# Mutating a minibinder against a ClpX-type ZB domain-containing protein from Aurantimonadaceae

Target sequence: MSDNPDWRVHLGRHWAEQFQGSPFSFAVGDGWADLLRTVFRRVDAVLDDDERGFFAWSDIKEKFGAVRMTHNGSDHVDAIVDWAEEASKRICDRCGREGRMHTDGGWCRVRCDVCVGL

Starting binder: SRYDEVIAQARWLLEQFDDPQTRAFLRVMLEMLIEMQARAEAGGGEDEEEEEEEELEFMADMLDDFEDELN

The two are predicted to dock like this:
């Protein structure tokens, strides 16, 4: 997933129902592509028929080093998002390998030892 | 215990995938499971146990998704 340069387009098309069919911007690094795919798959599994008609992501971005995903959904989706935020703190946002939070110079980002110098 | 079962599943799944991205993701999940088990063994209030059980089953469901990919 993360080594596909078009992964943002792929996820947006594959999970288009969760964006109400509109183009959507994923303001996160390439290393979190598989994380987002997992989130979209789990959300799809918990939405009931009524929710499918109205559910939408409003923003997907990096904030303070972790993923931030906002939505109009239920507490079931909140639980998935909370898990994703914690997982993102352990995944390099550049390459997708195991990483940790770095706070150099007031900037927060999650990087593996290889990517931290980039 | 249920933690032991889910952790064993995560360890087994690590042996089934060669893709570095998938393996890194599974190792993160395994690390989170081990931390959850340690918190549960340290003891907590009744409310914390219920939240941990829900989180554990959520992670088990995600591991089942990876297991389904093998088929």
């Amino acid at each position: 997933m993360s080594d596909n340069p078009d992964w943002r387009v792929h996820l947006g098309r594959h999970w288009a129902e969760q964006f109400q069919g509109s183009p959507f911007s994923f303001a996160v690094g390439d290393g979190w592509a598989d994380l987002l795919r997992t989130v979209f798959r789990r959300v799809d599994a918990v939405l009931d028929d009524d929710e499918r008609g109205f559910f939408a992501w409003s923003d997907i971005k990096e904030k303070f080093g972790a993923v931030r995903m906002t939505h109009n959904g239920s507490d079931h989706v909140d639980a998935i998002v909370d898990w994703a935020e914690e997982a993102s703190k352990r995944i390099c946002d550049r390459c997708g390998r195991e990483g940790r939070m770095h706070t150099d110079g007031g900037w927060c980002r999650v990087r593996c030892d290889v990517c931290v110098g980039l | 215990s249920r933690y032991d079962e889910v952790i064993a599943q995560a360890r087994w799944l690590l042996e089934q995938f060669d893709d570095p991205q998938t393996r890194a993701f599974l190792r993160v999940m395994l690390e989170m499971l081990i931390e959850m088990q340690a918190r549960a063994e340290a003891g907590g209030g009744e409310d914390e146990e219920e939240e941990e059980e829900e989180e554990l089953e959520f992670m088990a469901d995600m591991l089942d998704d990876f297991e389904d990919e093998l088929n």

Every structure and binding outcome described here comes from computation, not from experiment.

## 1. F25H, M59D and M62F

This triple mutant was predicted to impair binding severely, so the starting design remained the baseline. Binder F25 had packed against target L35, T38, W83 and I91, M59 against target W83, and M62 against target R42 and W83. The mutant could not be placed reliably. Bringing polar histidine and charged aspartate to a largely hydrophobic patch was probably costly, though no single mutation could be blamed.

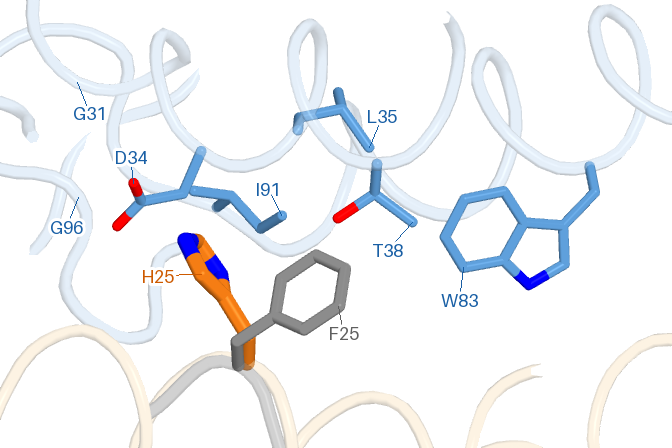
F25H overlaid on the baseline pose, with the old side chain gray, the new one orange and target residues, including L35, T38, W83 and I91, blue. Dashes in these pictures mark polar contacts in a single prediction; some don't hold up in repeat predictions, and the text doesn't count them.

## 2. V28E

V28E ranked far worse than the baseline and was dropped. The valine, on binder helix 2, had rested against target R90. Glutamate might seem a natural partner for arginine, but the model found no convincing binding mode. The position probably needs a compact hydrophobic group against the arginine's carbon chain.

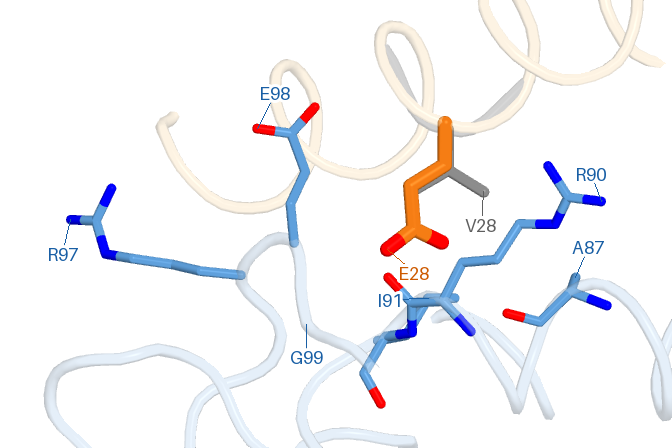
V28E overlaid on the baseline pose, near target A87, R90 and I91.

## 3. F25W, E31N and E35L

Together, these mutations were predicted to be highly deleterious and were discarded. Binder E35 had formed a salt bridge with target R90, which E31 only grazed. Leucine cannot make that bridge, and tryptophan may have been too bulky for the F25 site. With the mutant's placement uncertain, neither explanation could be confirmed.

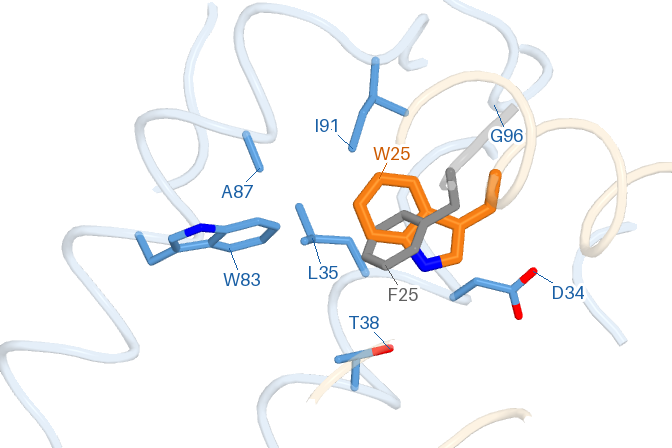
F25W with target L35, T38, W83 and I91.

## 4. Q21H

Q21H was predicted to be neutral, and the baseline stood. Glutamine on binder helix 2 had hydrogen-bonded to target S2 and to the backbone of target C95. Histidine kept only the backbone bond, suggesting that the S2 contact was dispensable.

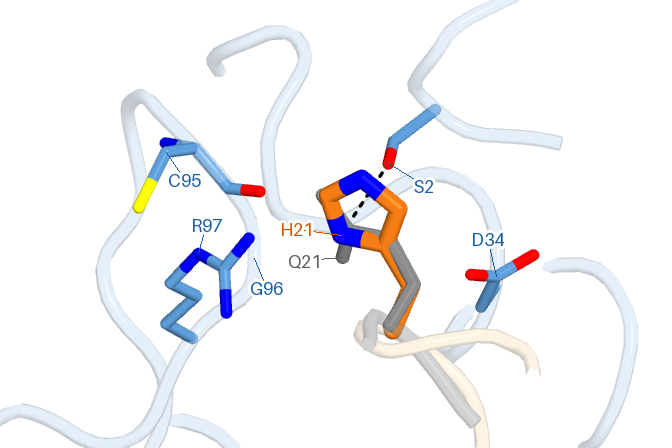
Q21H with target S2 and C95.

## 5. M32L

By the model, M32L was less likely to bind, so it was rejected. The methionine on binder helix 2 had lain against target E86, A87 and R90, whereas the mutant had no dependable pose. Both residues are hydrophobic, but shorter, branched leucine may follow this surface less well than flexible methionine.

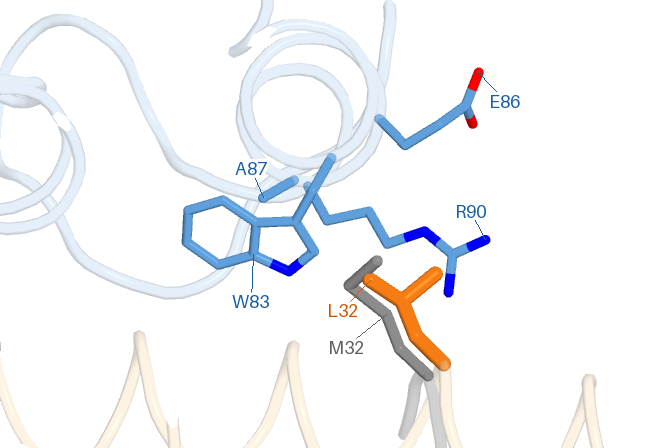
M32L with target W83, E86, A87 and R90.

## 6. P20Y, E35D and D65Y

This mutant ranked far below the baseline and was set aside. Binder P20 had only brushed target R97, but E35 had paired with target R90, and D65 had packed against target R41 while bridging to R42. No trustworthy complex emerged. Shortening one acid and removing another plausibly weakened the pairing with these arginines.

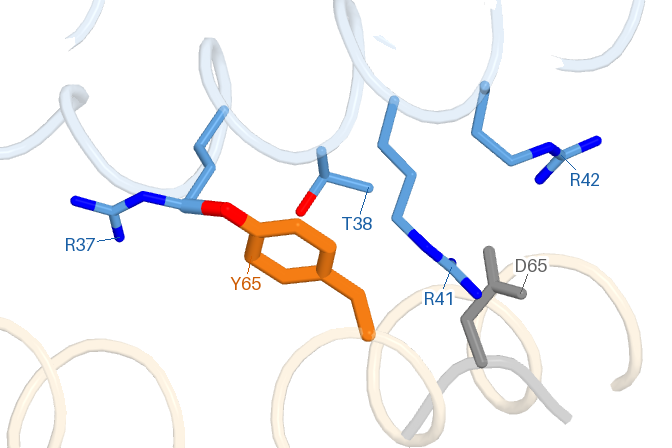
D65Y with target R37, T38, R41 and R42.

## 7. R11Q, W12D and D61G

This combination was predicted to improve binding and became the baseline. Positions 11 and 12, on binder helix 1, made no lasting target contact before or after. On helix 3, D61G gave up a salt bridge with target R42, which glycine hardly reached.

Elsewhere, binder M32 gained packing against target W83, M62 against target T38, and D68 formed a salt bridge with target R41. The binder may have settled into a better fit, but the credit could not be divided among the mutations.

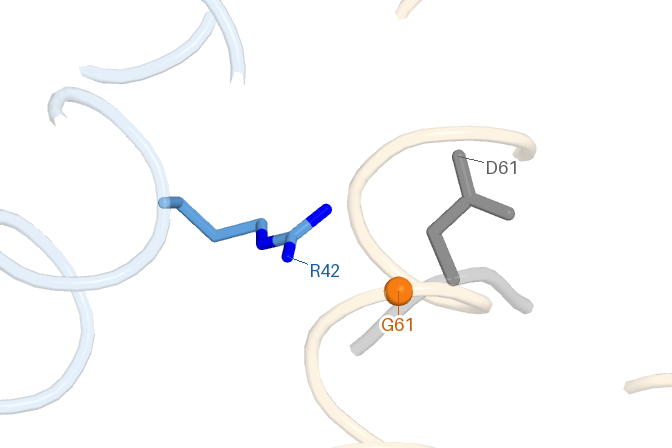
D61G beside target R42.

## 8. E69A

E69A was predicted to be very harmful and was not kept. Glutamate near the end of binder helix 3 had formed a salt bridge with target R37, while alanine made no persistent contact. Unlike the bridge from D61, this one appeared to be an important anchor.

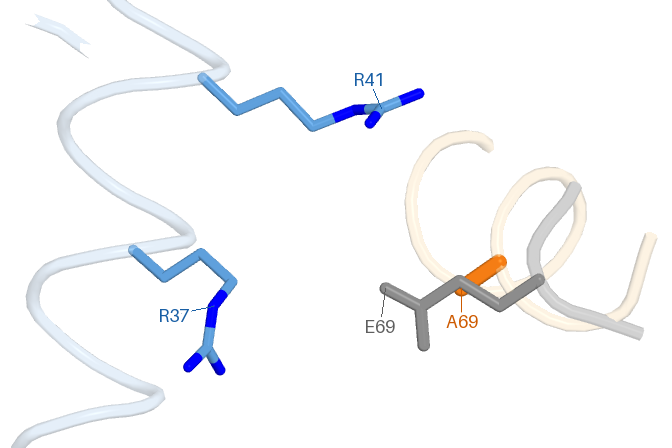
E69A with target R37 and R41.

## 9. M36A

M36A ranked better and was carried forward as the new baseline. Neither methionine nor alanine at this helix 2 position touched the target consistently. Binder R27 no longer sat close to the like-charged target R97, which may have eased repulsion, but the local contacts did not explain the gain.

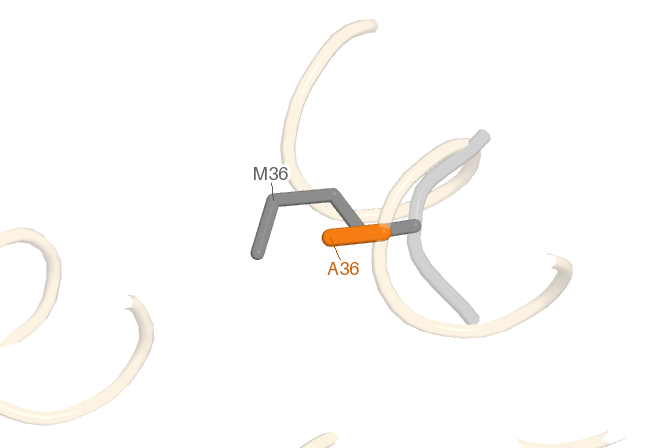
M36A, with no target residue near enough to draw.

## 10. A24K, V28Q and F58V

The model judged this mutant much less likely to bind, leaving the baseline unchanged. Binder A24 had packed against target R97, V28 against target A87, R90 and I91, and F58 against target A79, I80 and W83. The mutant's pose was unresolved. Lysine may have crowded and repelled R97, and glutamine, like glutamate earlier, may have been too polar for position 28. The effect of F58V could not be separated.

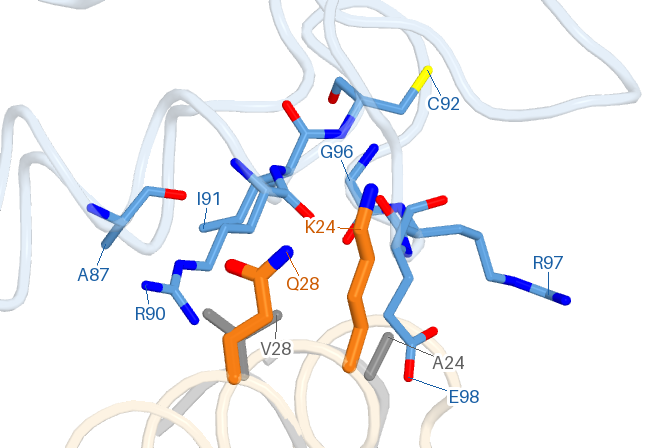
V28Q and A24K overlaid on the baseline pose, near target A87, R90, I91 and R97.

## 11. E35D

On its own, E35D was predicted to impair binding and was rejected. Aspartate still formed the salt bridge with target R90, so the contacts offered no direct explanation. Being one carbon shorter, it may have paired with poorer geometry, and it is also less favorable in a helix.

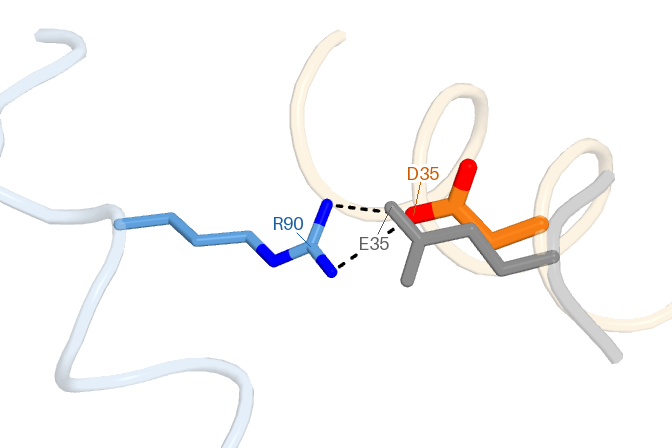
E35D beside target R90.

## 12. A24T

A24T ranked much worse, and the baseline was retained. Threonine kept alanine's packing against target R97 and also reached target E98. However, binder R27 lost both its packing and its salt bridge with E98, V28 lost contact with target I91, and binder E31 approached the like-charged E98. The branched side chain probably nudged helix 2 out of position.

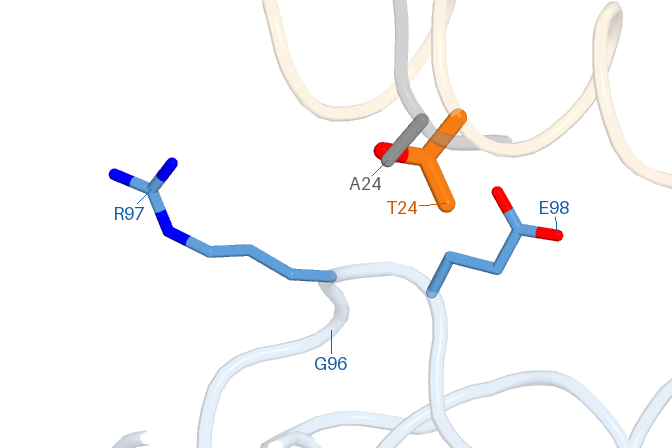
A24T with target G96, R97 and E98.

## 13. A24G

A24G was predicted to be harmless but did not replace the baseline. Glycine traded alanine's packing on target R97 for glancing contact with target G96, R97 and E98, while binder P20 came to rest on R97. As with threonine, binder E31 neared E98 and R27 stopped packing against it, but the R27 salt bridge and the V28 contact with target I91 survived. This position seemed to tolerate losing bulk better than gaining it.

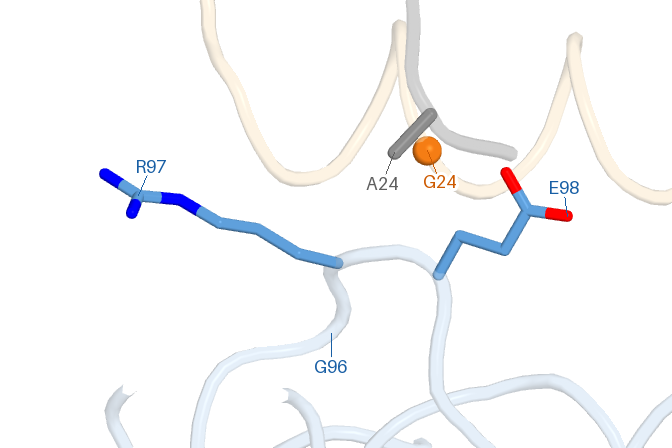
A24G with target G96, R97 and E98.

## 14. F17Y, A24G and E31A

This trio was predicted to be strongly deleterious and was dropped, having yielded no reliable pose. Binder F17, in a loop, had made no stable target contact, A24 had packed against target R97, and E31 had by now formed a salt bridge with target R90. Since A24G alone was tolerated, losing that bridge was a plausible cause, although F17Y or the combination could also have been responsible.

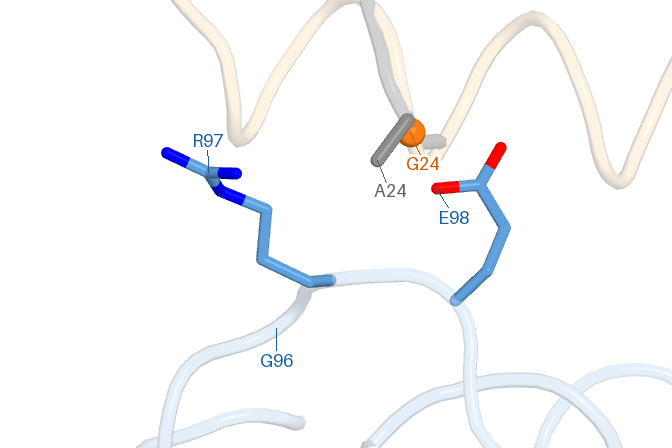
A24G overlaid on the baseline pose, near target G96, R97 and E98.

## 15. F58I

F58I was predicted to be highly beneficial and became the baseline. Isoleucine on binder helix 3 kept phenylalanine's packing against target A79 and I80 but no longer touched target W83, while binder E54 gained packing against A79. The smaller hydrophobic side chain may have let the helix seat more snugly.

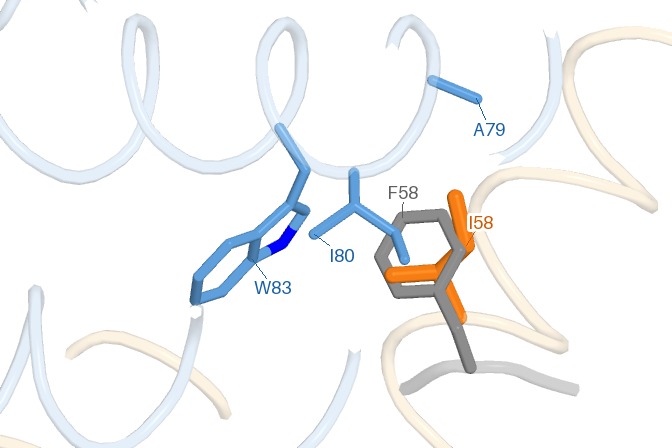
F58I with target A79, I80 and W83.

## 16. E51K

E51K ranked about level with the baseline and was not adopted. Neither side chain at this helix 3 position engaged the target consistently, which probably explains why reversing the charge mattered so little.

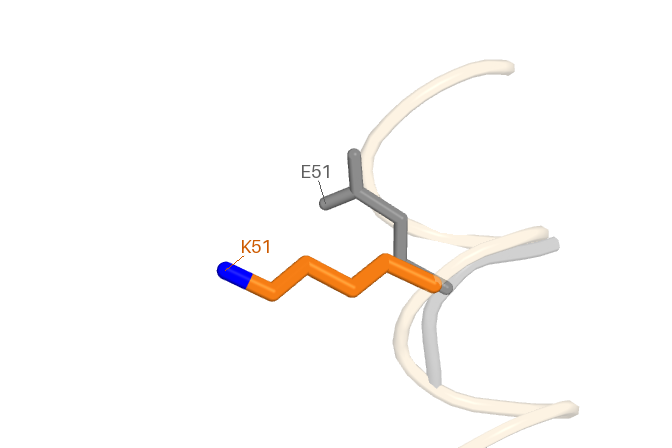
E51K, with no target residue close enough to show.

## 17. Q16R

Q16R was predicted to be neutral, so the baseline stayed. Both glutamine and arginine at this position on binder helix 1 lacked sustained target contact, and the added charge apparently found no partner.

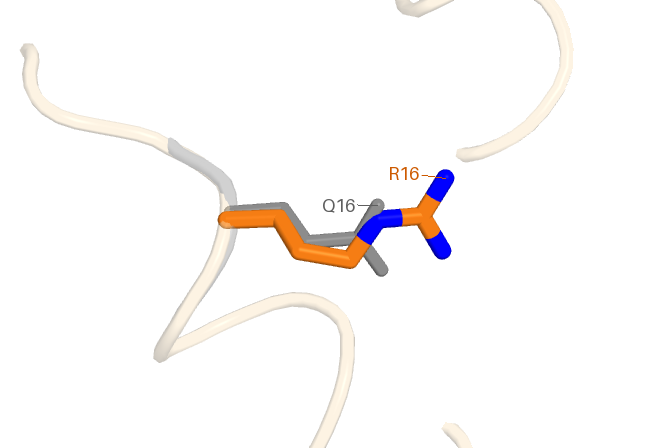
Q16R, with no target residue within drawing range.

## The best design

The best design was mutant 15, carrying R11Q, W12D, M36A, F58I and D61G. It ranked far better than the start, and its interface was predicted with confidence.

Final binder: SRYDEVIAQAQDLLEQFDDPQTRAFLRVMLEMLIEAQARAEAGGGEDEEEEEEEELEIMAGMLDDFEDELN

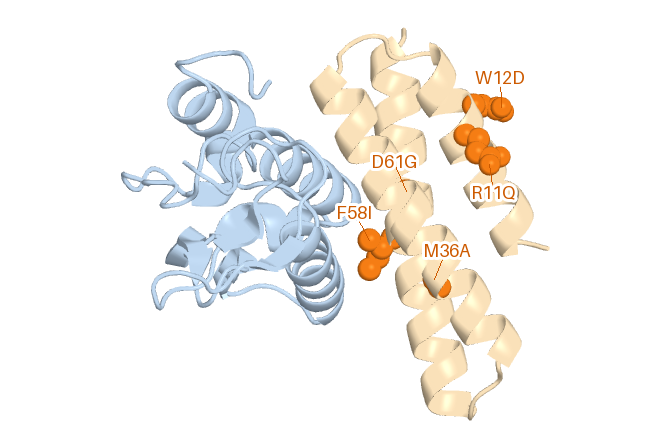
The final complex, with the target pale blue, the binder pale orange and side chains that differ from the start as orange spheres.

## What this target wants from a binder

The predictions favored a hydrophobic core, supplied by binder helices 2 and 3, around target W83. Binder F25, M29, M32, M59 and M62 all packed against that tryptophan in the final model, although only M32 was mutated alone, and there methionine was preferred to leucine. Position 28 favored a compact hydrophobic residue against target R90 and I91, and position 58 favored isoleucine over phenylalanine against target A79 and I80. Position 24, beside target R97, suited alanine or glycine.

Around this core, the model favored acids facing the target's arginines: binder E31 and E35 at R90, D65 at R42, and E69 at R37 and R41. The clearest evidence was for glutamate at 35 and 69. Binder R27 paired with target E98, and either glutamine or histidine at binder position 21 could hydrogen-bond to the backbone of target C95.

The predictions argued against polar or charged residues in the core, added bulk at position 24, shortening E35 and removing the charge of E69. They did not reward contacts for their own sake, since the improvements involving D61G and F58I each came with a contact given up.